User: How can a nanobody grip a site made largely of small or nonpolar side chains, with few charges to pair with? The target is a TFIIB/Brf1-type transcription initiation factor sequence from Haloquadratum walsbyi.

Target: MLSTTDIARRRANELAERAEGTALTNGCQPSGVAAACVYLAAQEQGALITQSTVASATEVSVVTLRSRRDELQAI

Starting nanobody: QVQLVESGGGLVQPGGSLRLSCVDSRSISNPLVSNWYRQAPGKERELVAALIIGLLTYYADSVKGRFTISRDNAKNTVYLQMRDLKPEDTAVYYCNLQRGPFDEDGPWGQGTQVTVSS

Predicted structure:
Amino acid sequence: MLSTTDIARRRANELAERAEGTALTNGCQPSGVAAACVYLAAQEQGALITQSTVASATEVSVVTLRSRRDELQAI
Amino acid sequence: QVQLVESGGGLVQPGGSLRLSCVDSRSISNPLVSNWYRQAPGKERELVAALIIGLLTYYADSVKGRFTISRDNAKNTVYLQMRDLKPEDTAVYYCNLQRGPFDEDGPWGQGTQVTVSS
Repeated sequence: MLSTTDIARRRANELAERAEGTALTNGCQPSGVAAACVYLAAQEQGALITQSTVASATEVSVVTLRSRRDELQAI
Repeated sequence: QVQLVESGGGLVQPGGSLRLSCVDSRSISNPLVSNWYRQAPGKERELVAALIIGLLTYYADSVKGRFTISRDNAKNTVYLQMRDLKPEDTAVYYCNLQRGPFDEDGPWGQGTQVTVSS
């Protein structure tokens, strides 16, 4: 049985794989893509986390996180 | 009903190490977010470290490079390994776990006192 955390981890990996296959992430910081994947996946499962916490954990700006999030949501 | 039990605190000299533990006796499932907070006398409770979906770790600037959060899922335990302790780390340390959506009142334990003094 998958926990909500396991579902979130699978989703984050799925998003990362999709991003890897696109030209939109070519030349982008890997940490920004990773941050957005974790943020989206956790948020989909109802986690109470902020963009600033995730951005800080990955050492990217909140602006970068939002940009990668928006790009990931378009695919 | 659910009790979080923090342990591992104590009195330690500057430069020392402690490992805090947080056990949730009810749950076997991985929490979405595992947090460690601390509160020093006269100050507001602050987030010190977080483990997000078991993948991403957050640390407050004041503890980066010295503290490590981790989780042992088999024991349902979250740890905070503290190294190179300083007097300003003196506080009561609390864990807090988000287990899923709608977990607005994630449980709080009594905390564990860490005192760093020569």

Expert: Such a site offers shape, hydrophobic surface and exposed backbone. The structures and binding effects here are all computed, not measured. Numbering is sequential, with no antibody scheme.

Initially, the binder's CDR1 meets target Thr4, Thr5, Gln45, Ala47 and Ile49. CDR2 lies against helical residues including target Arg9, Val38 and Thr53, and CDR3 reaches target Leu48 in a loop. Each mutant is made from the best design so far, the incumbent, and compared with it.

User: Pro31Asn with Ile52Leu: keep or toss?

Expert: Toss; predicted binding worsens greatly. Binder Pro31 in CDR1 makes a backbone hydrogen bond to target Thr5, while binder Ile52 in CDR2 only grazes target Val38, Ile49, Thr53 and Val54. The mutant has no reliable placement. Losing proline's rigidity may loosen the loop, but either mutation could be responsible.

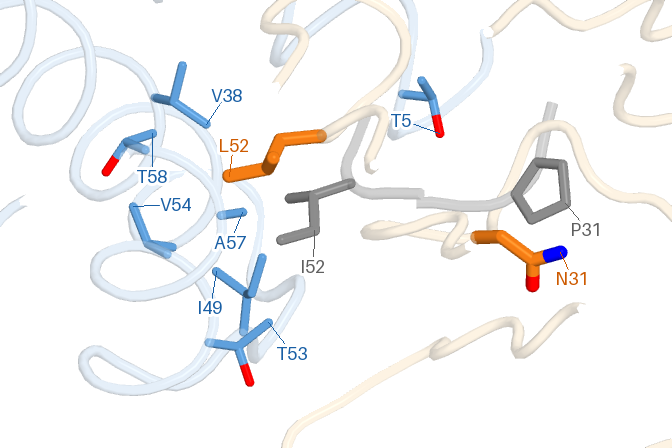
Pro31Asn and Ile52Leu near target Thr5, Val38 and Ile49, with old side chains gray, new ones orange and target residues blue. These views use one predicted model apiece and draw its polar contacts as dashes; the description keeps to bonds found in a majority of the models.

User: Quick check on Ile53Lys with Gln98Tyr: gain, loss or wash?

Expert: A large predicted loss. Binder Ile53 in CDR2 packs against target Ala8, Arg9, Val38 and Ala42, and binder Gln98 in CDR3 hydrogen-bonds to the backbone of target Leu48. No convincing complex emerges. Lysine would bring positive charge to a mostly nonpolar patch beside an arginine, and tyrosine removes the amide, so both are suspects.

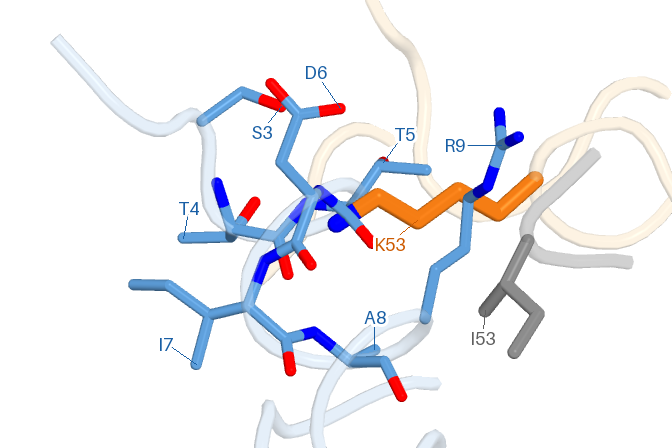
Ile53Lys, with the mutant laid onto the earlier design's pose, near target Thr5, Ala8 and Arg9.

User: Does Arg99Ile give the target a stronger partner than the incumbent?

Expert: No, an equivalent one in the prediction. Binder Arg99 in CDR3 only brushes target Thr4, and isoleucine makes no lasting contact, so the charge seems dispensable. The incumbent stays.

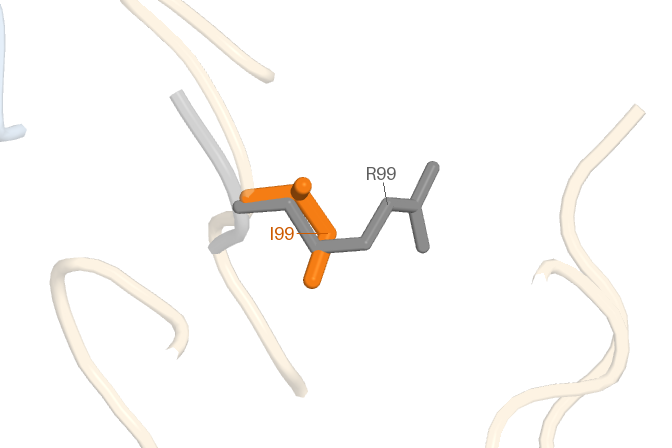
Arg99Ile, with no target residue close enough to be drawn.

User: Which binds more tightly, the Tyr58Asn mutant or the incumbent?

Expert: The incumbent, by a wide predicted margin. Binder Tyr58 in CDR2 rests on target Thr53 and Ser56, and with asparagine the binding arrangement becomes uncertain. A short amide probably cannot cover this helix surface as tyrosine does.

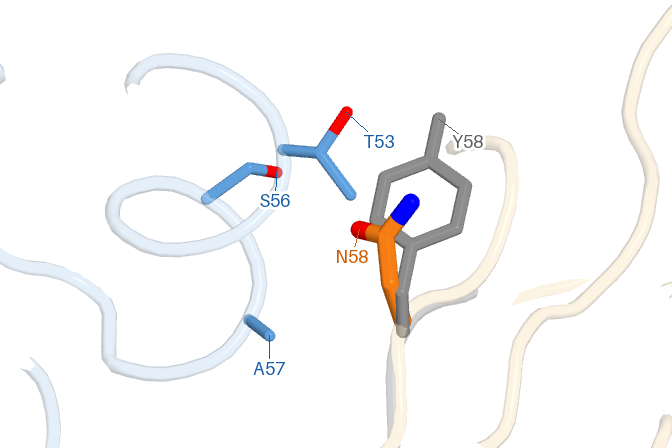
Tyr58Asn beside target Thr53, Ser56 and Ala57.

User: Is Phe102Tyr one to keep or toss?

Expert: Keep; predicted binding improves, making this the incumbent. Binder Phe102 in CDR3 has no persistent contact, whereas tyrosine packs against target Gly46 and forms a backbone-to-backbone hydrogen bond with it. Binder Ile53 also gains a backbone hydrogen bond to target Arg9. Glycine lets a partner approach closely, and the added hydroxyl may help indirectly by changing how the loop sits.

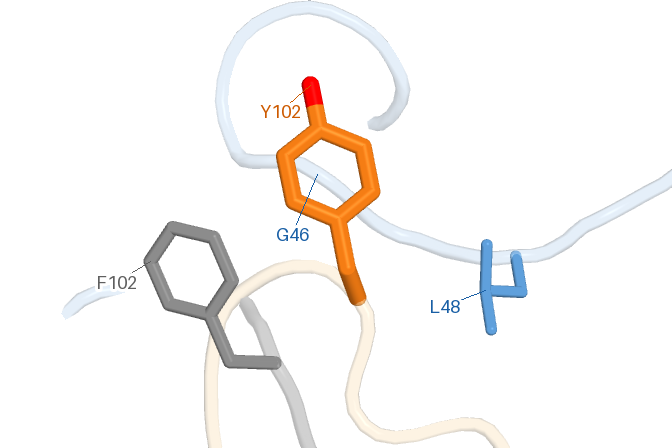
Phe102Tyr near target Gly46 and Leu48.

User: Leu56Phe with Tyr58Phe: gain, loss or wash?

Expert: A heavy predicted loss. Binder Leu56 in CDR2 packs against target Val38 and Thr58, next to Tyr58's contact with target Thr53 and Ser56. The mutant finds no dependable pose. A ring at 56 may be too bulky, or the hydroxyl at 58 may matter; the pair cannot tell us which.

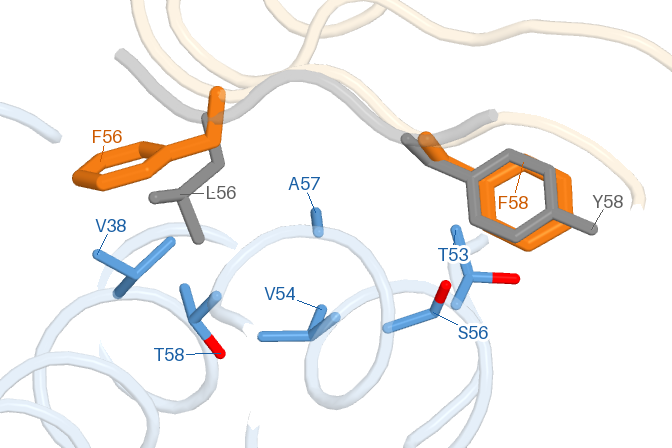
Leu56Phe and Tyr58Phe near target Val38, Thr53, Ser56 and Thr58.

User: Would Gly54Glu with Asp103Trp make a stronger partner?

Expert: No, a comparable one is predicted, so neither is kept. In CDR2, binder Gly54's backbone hydrogen bond to target Arg9 gives way to a glutamate salt bridge with it and packing on target Thr5. In CDR3, Trp103 packs against target Leu48, which aspartate only skims. Binder Arg99 gains a backbone hydrogen bond to target Thr4, but Ile53 loses its bond to target Arg9. The gains and losses may cancel.

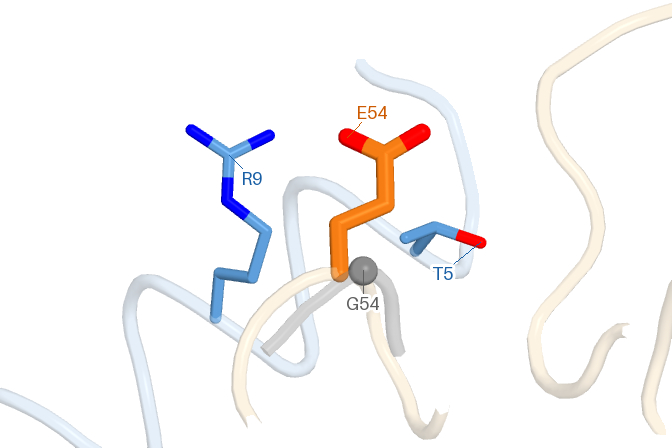
Gly54Glu beside target Thr5 and Arg9.

User: Compare Leu32Ile with the incumbent: which holds on more tightly?

Expert: The incumbent is predicted to. Binder Leu32 in CDR1 nestles among target Thr4, Gln45 and Ala47. Isoleucine keeps the backbone hydrogen bond to target Thr5 but trades packing on Thr4 for Ala42. Binder Arg99 gains a backbone bond to target Thr4 and binder Pro101 packs on target Gln45, yet these do not compensate. Branching nearer the backbone probably fits this spot less well.

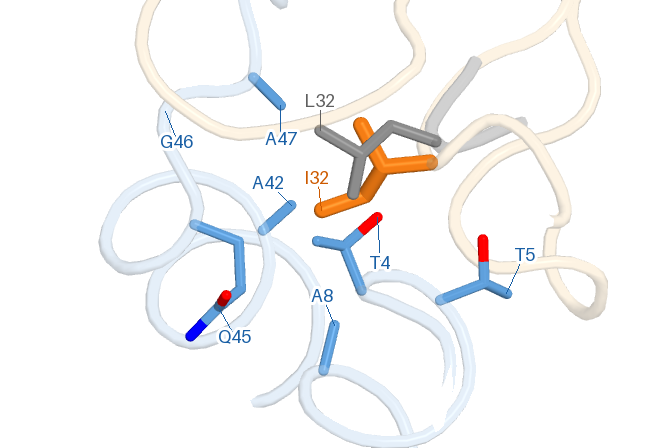
Leu32Ile among target Thr4, Thr5, Ala42, Gln45 and Ala47.

User: Pro101Lys with Glu104Leu: keep or toss?

Expert: Keep; computed binding improves, and both enter the incumbent. In CDR3, binder Pro101 only grazes target Gln45 and Gly46, while lysine packs on Gln45 and bonds with it backbone to backbone. Binder Glu104 packs on target Leu48, which leucine merely brushes. Replacing proline supplies a backbone NH and loosens the loop's geometry, a plausible benefit, though neither mutation is tested alone.

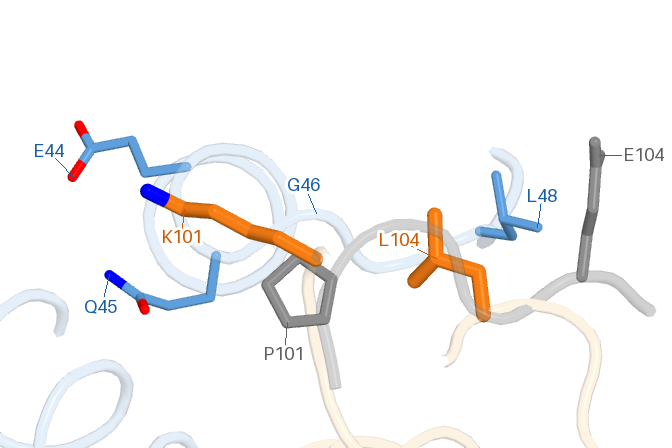
Pro101Lys and Glu104Leu near target Glu44, Gln45, Gly46 and Leu48.

User: Gain, loss or wash for Leu32Phe with Leu55Trp?

Expert: Loss, and the predicted drop is steep. Binder Leu32 sits among target Thr4, Gln45 and Ala47, and binder Leu55 in CDR2 leans on target Arg9. With both enlarged, no trustworthy pose remains. Crowding at 32 would fit its apparent sensitivity to shape, but tryptophan may contribute.

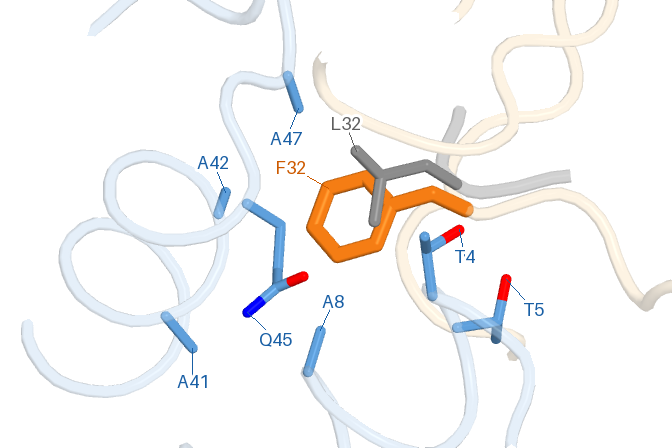
Leu32Phe among target Thr4, Ala8, Ala42, Gln45 and Ala47.

User: Does the target get a stronger partner from Ile53Phe with Tyr58Trp?

Expert: No, a far weaker one is predicted. The packing of binder Ile53 around target Val38 and Ala42, and of binder Tyr58 on target Thr53 and Ser56, gives way to an uncertain arrangement. Both replacements are hydrophobic, so size or shape may be the trouble, at either position.

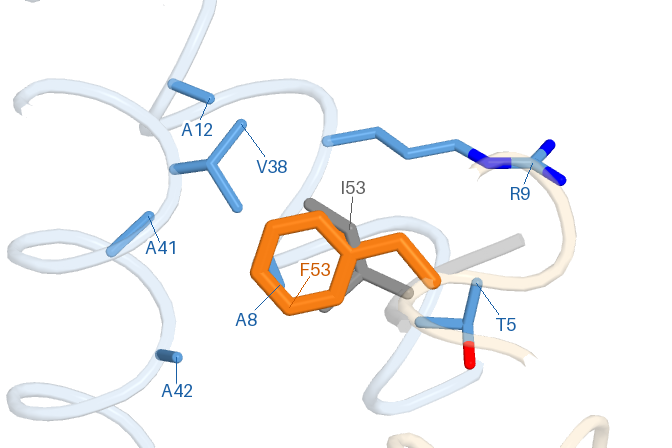
Ile53Phe near target Ala8, Arg9, Val38 and Ala42.

User: Which binds more tightly, Leu55Tyr with Gly100Glu or the incumbent?

Expert: The modelled advantage goes to the incumbent. Binder Tyr55 packs on target Arg9 just as leucine does. In CDR3, Gly100 brushes target Thr4 and Gln45, and glutamate only Thr4. Binder Ile52 gains packing on target Ile49, and binder Gln98 gains contacts with target Gly46 and Ala47, but binder Lys101 loses its backbone bond to target Gln45. Glycine may permit the turn that bond needs, though the mutations are not separated.

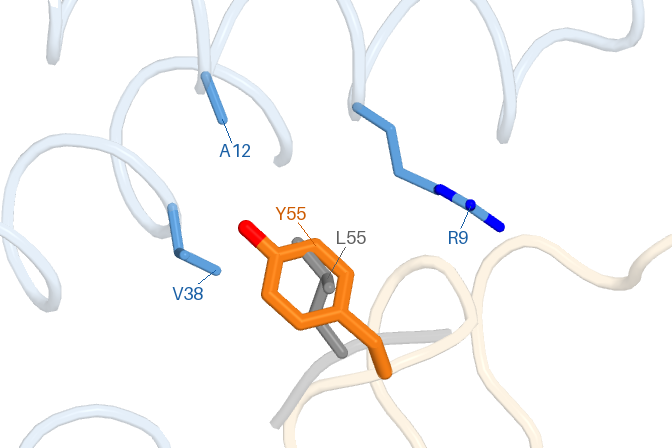
Leu55Tyr near target Arg9, Ala12 and Val38.

User: Keep or toss Gln98Leu?

Expert: Toss; expected binding falls sharply. Binder Gln98 both packs on target Leu48 and hydrogen-bonds to its backbone, and the mutant has no well-defined pose. Leucine is similar in size but has no polar group, suggesting that the amide's hydrogen bond is an anchor.

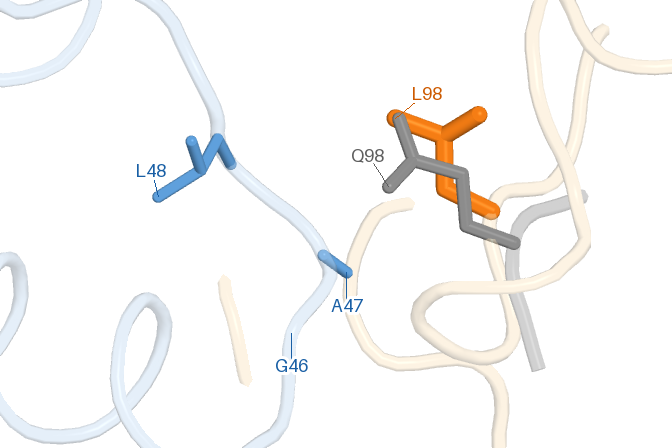
Gln98Leu beside target Gly46, Ala47 and Leu48.

User: And Gly54Ser with Arg99Tyr: gain, loss or wash?

Expert: A predicted gain, and both join the incumbent. Binder Ser54 preserves glycine's backbone hydrogen bond to target Arg9. Binder Tyr99 forms a backbone hydrogen bond to target Thr4, which arginine only brushes, while binder Ile53 stops packing on target Ala8. That Thr4 bond also appears in earlier mutants that fail to improve, so the contacts do not fully explain the gain or assign it to either mutation.

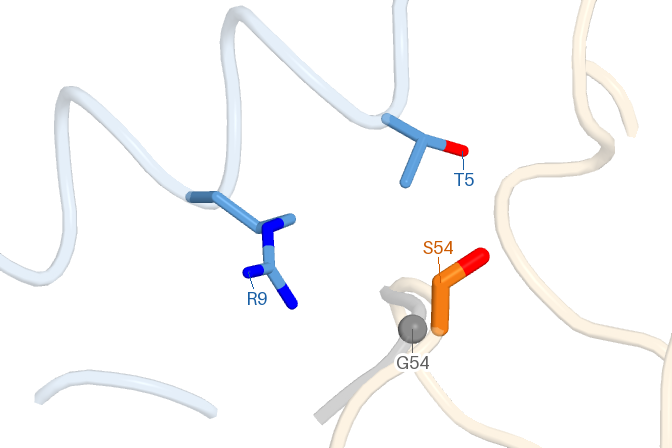
Gly54Ser beside target Thr5 and Arg9.

User: Does Leu56Ile make a stronger partner?

Expert: No, an equally strong one by prediction, so leucine stays. Either side chain packs on target Val38, Ala57 and Thr58, and binder Ile53 regains target Ala8. This patch seems less particular about branching than the one around binder Leu32.

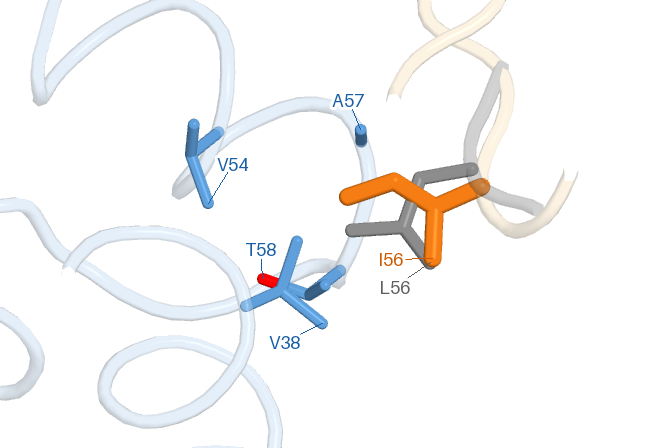
Leu56Ile near target Val38, Val54, Ala57 and Thr58.

User: Compare Ile28Leu plus Leu56Ile with the incumbent: which binds more tightly?

Expert: Neither; their predicted binding is alike, and the incumbent stands. Binder position 28 in CDR1 makes no sustained contact with either side chain, and Ile56 again matches leucine's packing on target Val38, Ala57 and Thr58.

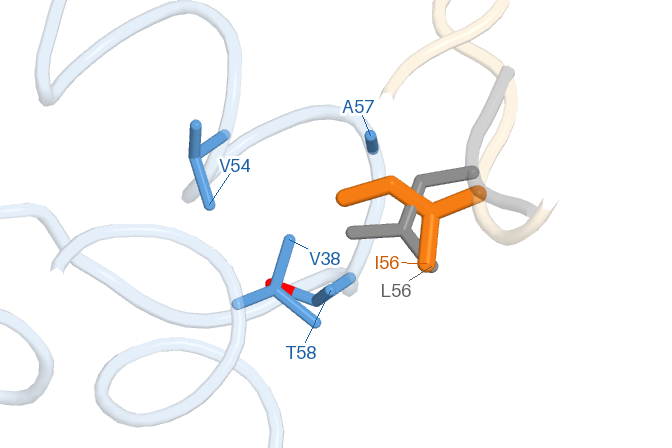
Leu56Ile with target Val38, Ala57 and Thr58 alongside.

User: Ile28Leu alone: keep or toss?

Expert: Either, as predicted binding is essentially unaffected; isoleucine stays. Neither isomer has a steady hold on the target, which probably explains the indifference.

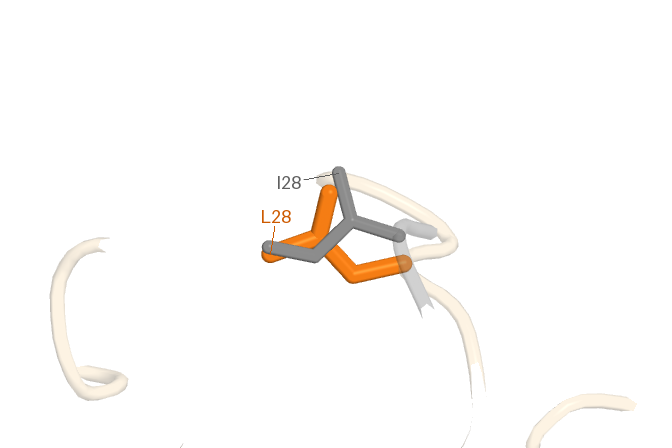
Ile28Leu, with no target residue near enough to show.

User: Pro31Thr with Tyr58Gly: gain, loss or wash?

Expert: A large predicted loss. Binder Pro31 bonds through its backbone to target Thr5, and binder Tyr58 covers target Thr53 and Ser56; the mutant cannot be placed with confidence. Removing the ring could suffice, given Tyr58Asn, so proline's own importance remains unsettled.

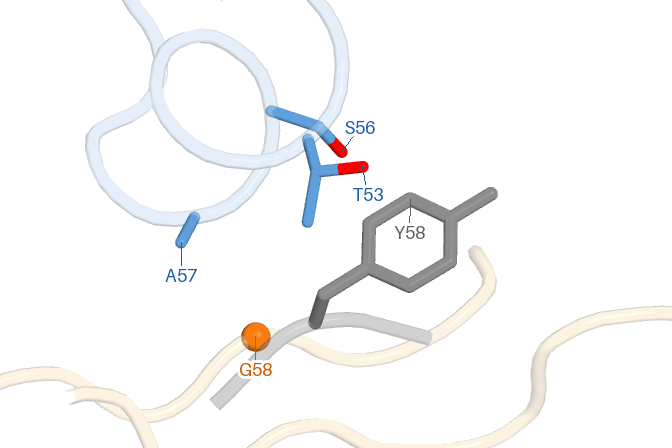
Tyr58Gly beside target Thr53, Ser56 and Ala57.

User: Which design comes out best overall?

Expert: The one carrying Gly54Ser, Arg99Tyr, Pro101Lys, Phe102Tyr and Glu104Leu. Its predicted binding is far better than the starting nanobody's, though the modelled interface is only moderately certain, and binder Tyr102's contact with target Gly46 is no longer among its main ones.

Final nanobody: QVQLVESGGGLVQPGGSLRLSCVDSRSISNPLVSNWYRQAPGKERELVAALIISLLTYYADSVKGRFTISRDNAKNTVYLQMRDLKPEDTAVYYCNLQYGKYDLDGPWGQGTQVTVSS

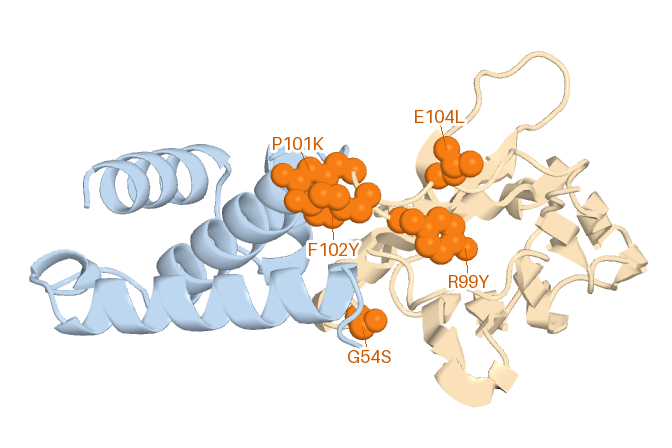
The whole final complex, with the target pale blue, the binder pale orange and side chains that differ from the start as orange spheres.

User: What does this target want from a binder?

Expert: The predictions favor well-fitted hydrophobic side chains surrounded by hydrogen bonds involving backbone. On the binder, that means leucine at 32 among target Thr4, Gln45 and Ala47, leucine or isoleucine at 56 on target Val38, Ala57 and Thr58, tyrosine at 58 on target Thr53 and Ser56, and glutamine at 98 for the backbone of target Leu48. Binder Ile53, on target Arg9, Val38 and Ala42, and Pro31, beside target Thr5, also look worth preserving, though both are changed only in pairs. Binder Asn30 and Val33 contact target Thr5 and Ile49 but are untested.

The predicted gains come from mutations around this core, mostly in CDR3: tyrosine at 102, Lys101 together with Leu104, and Tyr99 together with Ser54. In the final model, binder positions 54, 99 and 101 make backbone hydrogen bonds to target Arg9, Thr4 and Gln45 respectively.

The predictions argue against shrinking binder Tyr58, making position 98 nonpolar or moving the branch at 32. Aromatic rings at 32, 53 and 56 and lysine at 53 look risky, on the evidence of paired mutations. Extra contacts alone, even a salt bridge to target Arg9, do not guarantee better predicted binding.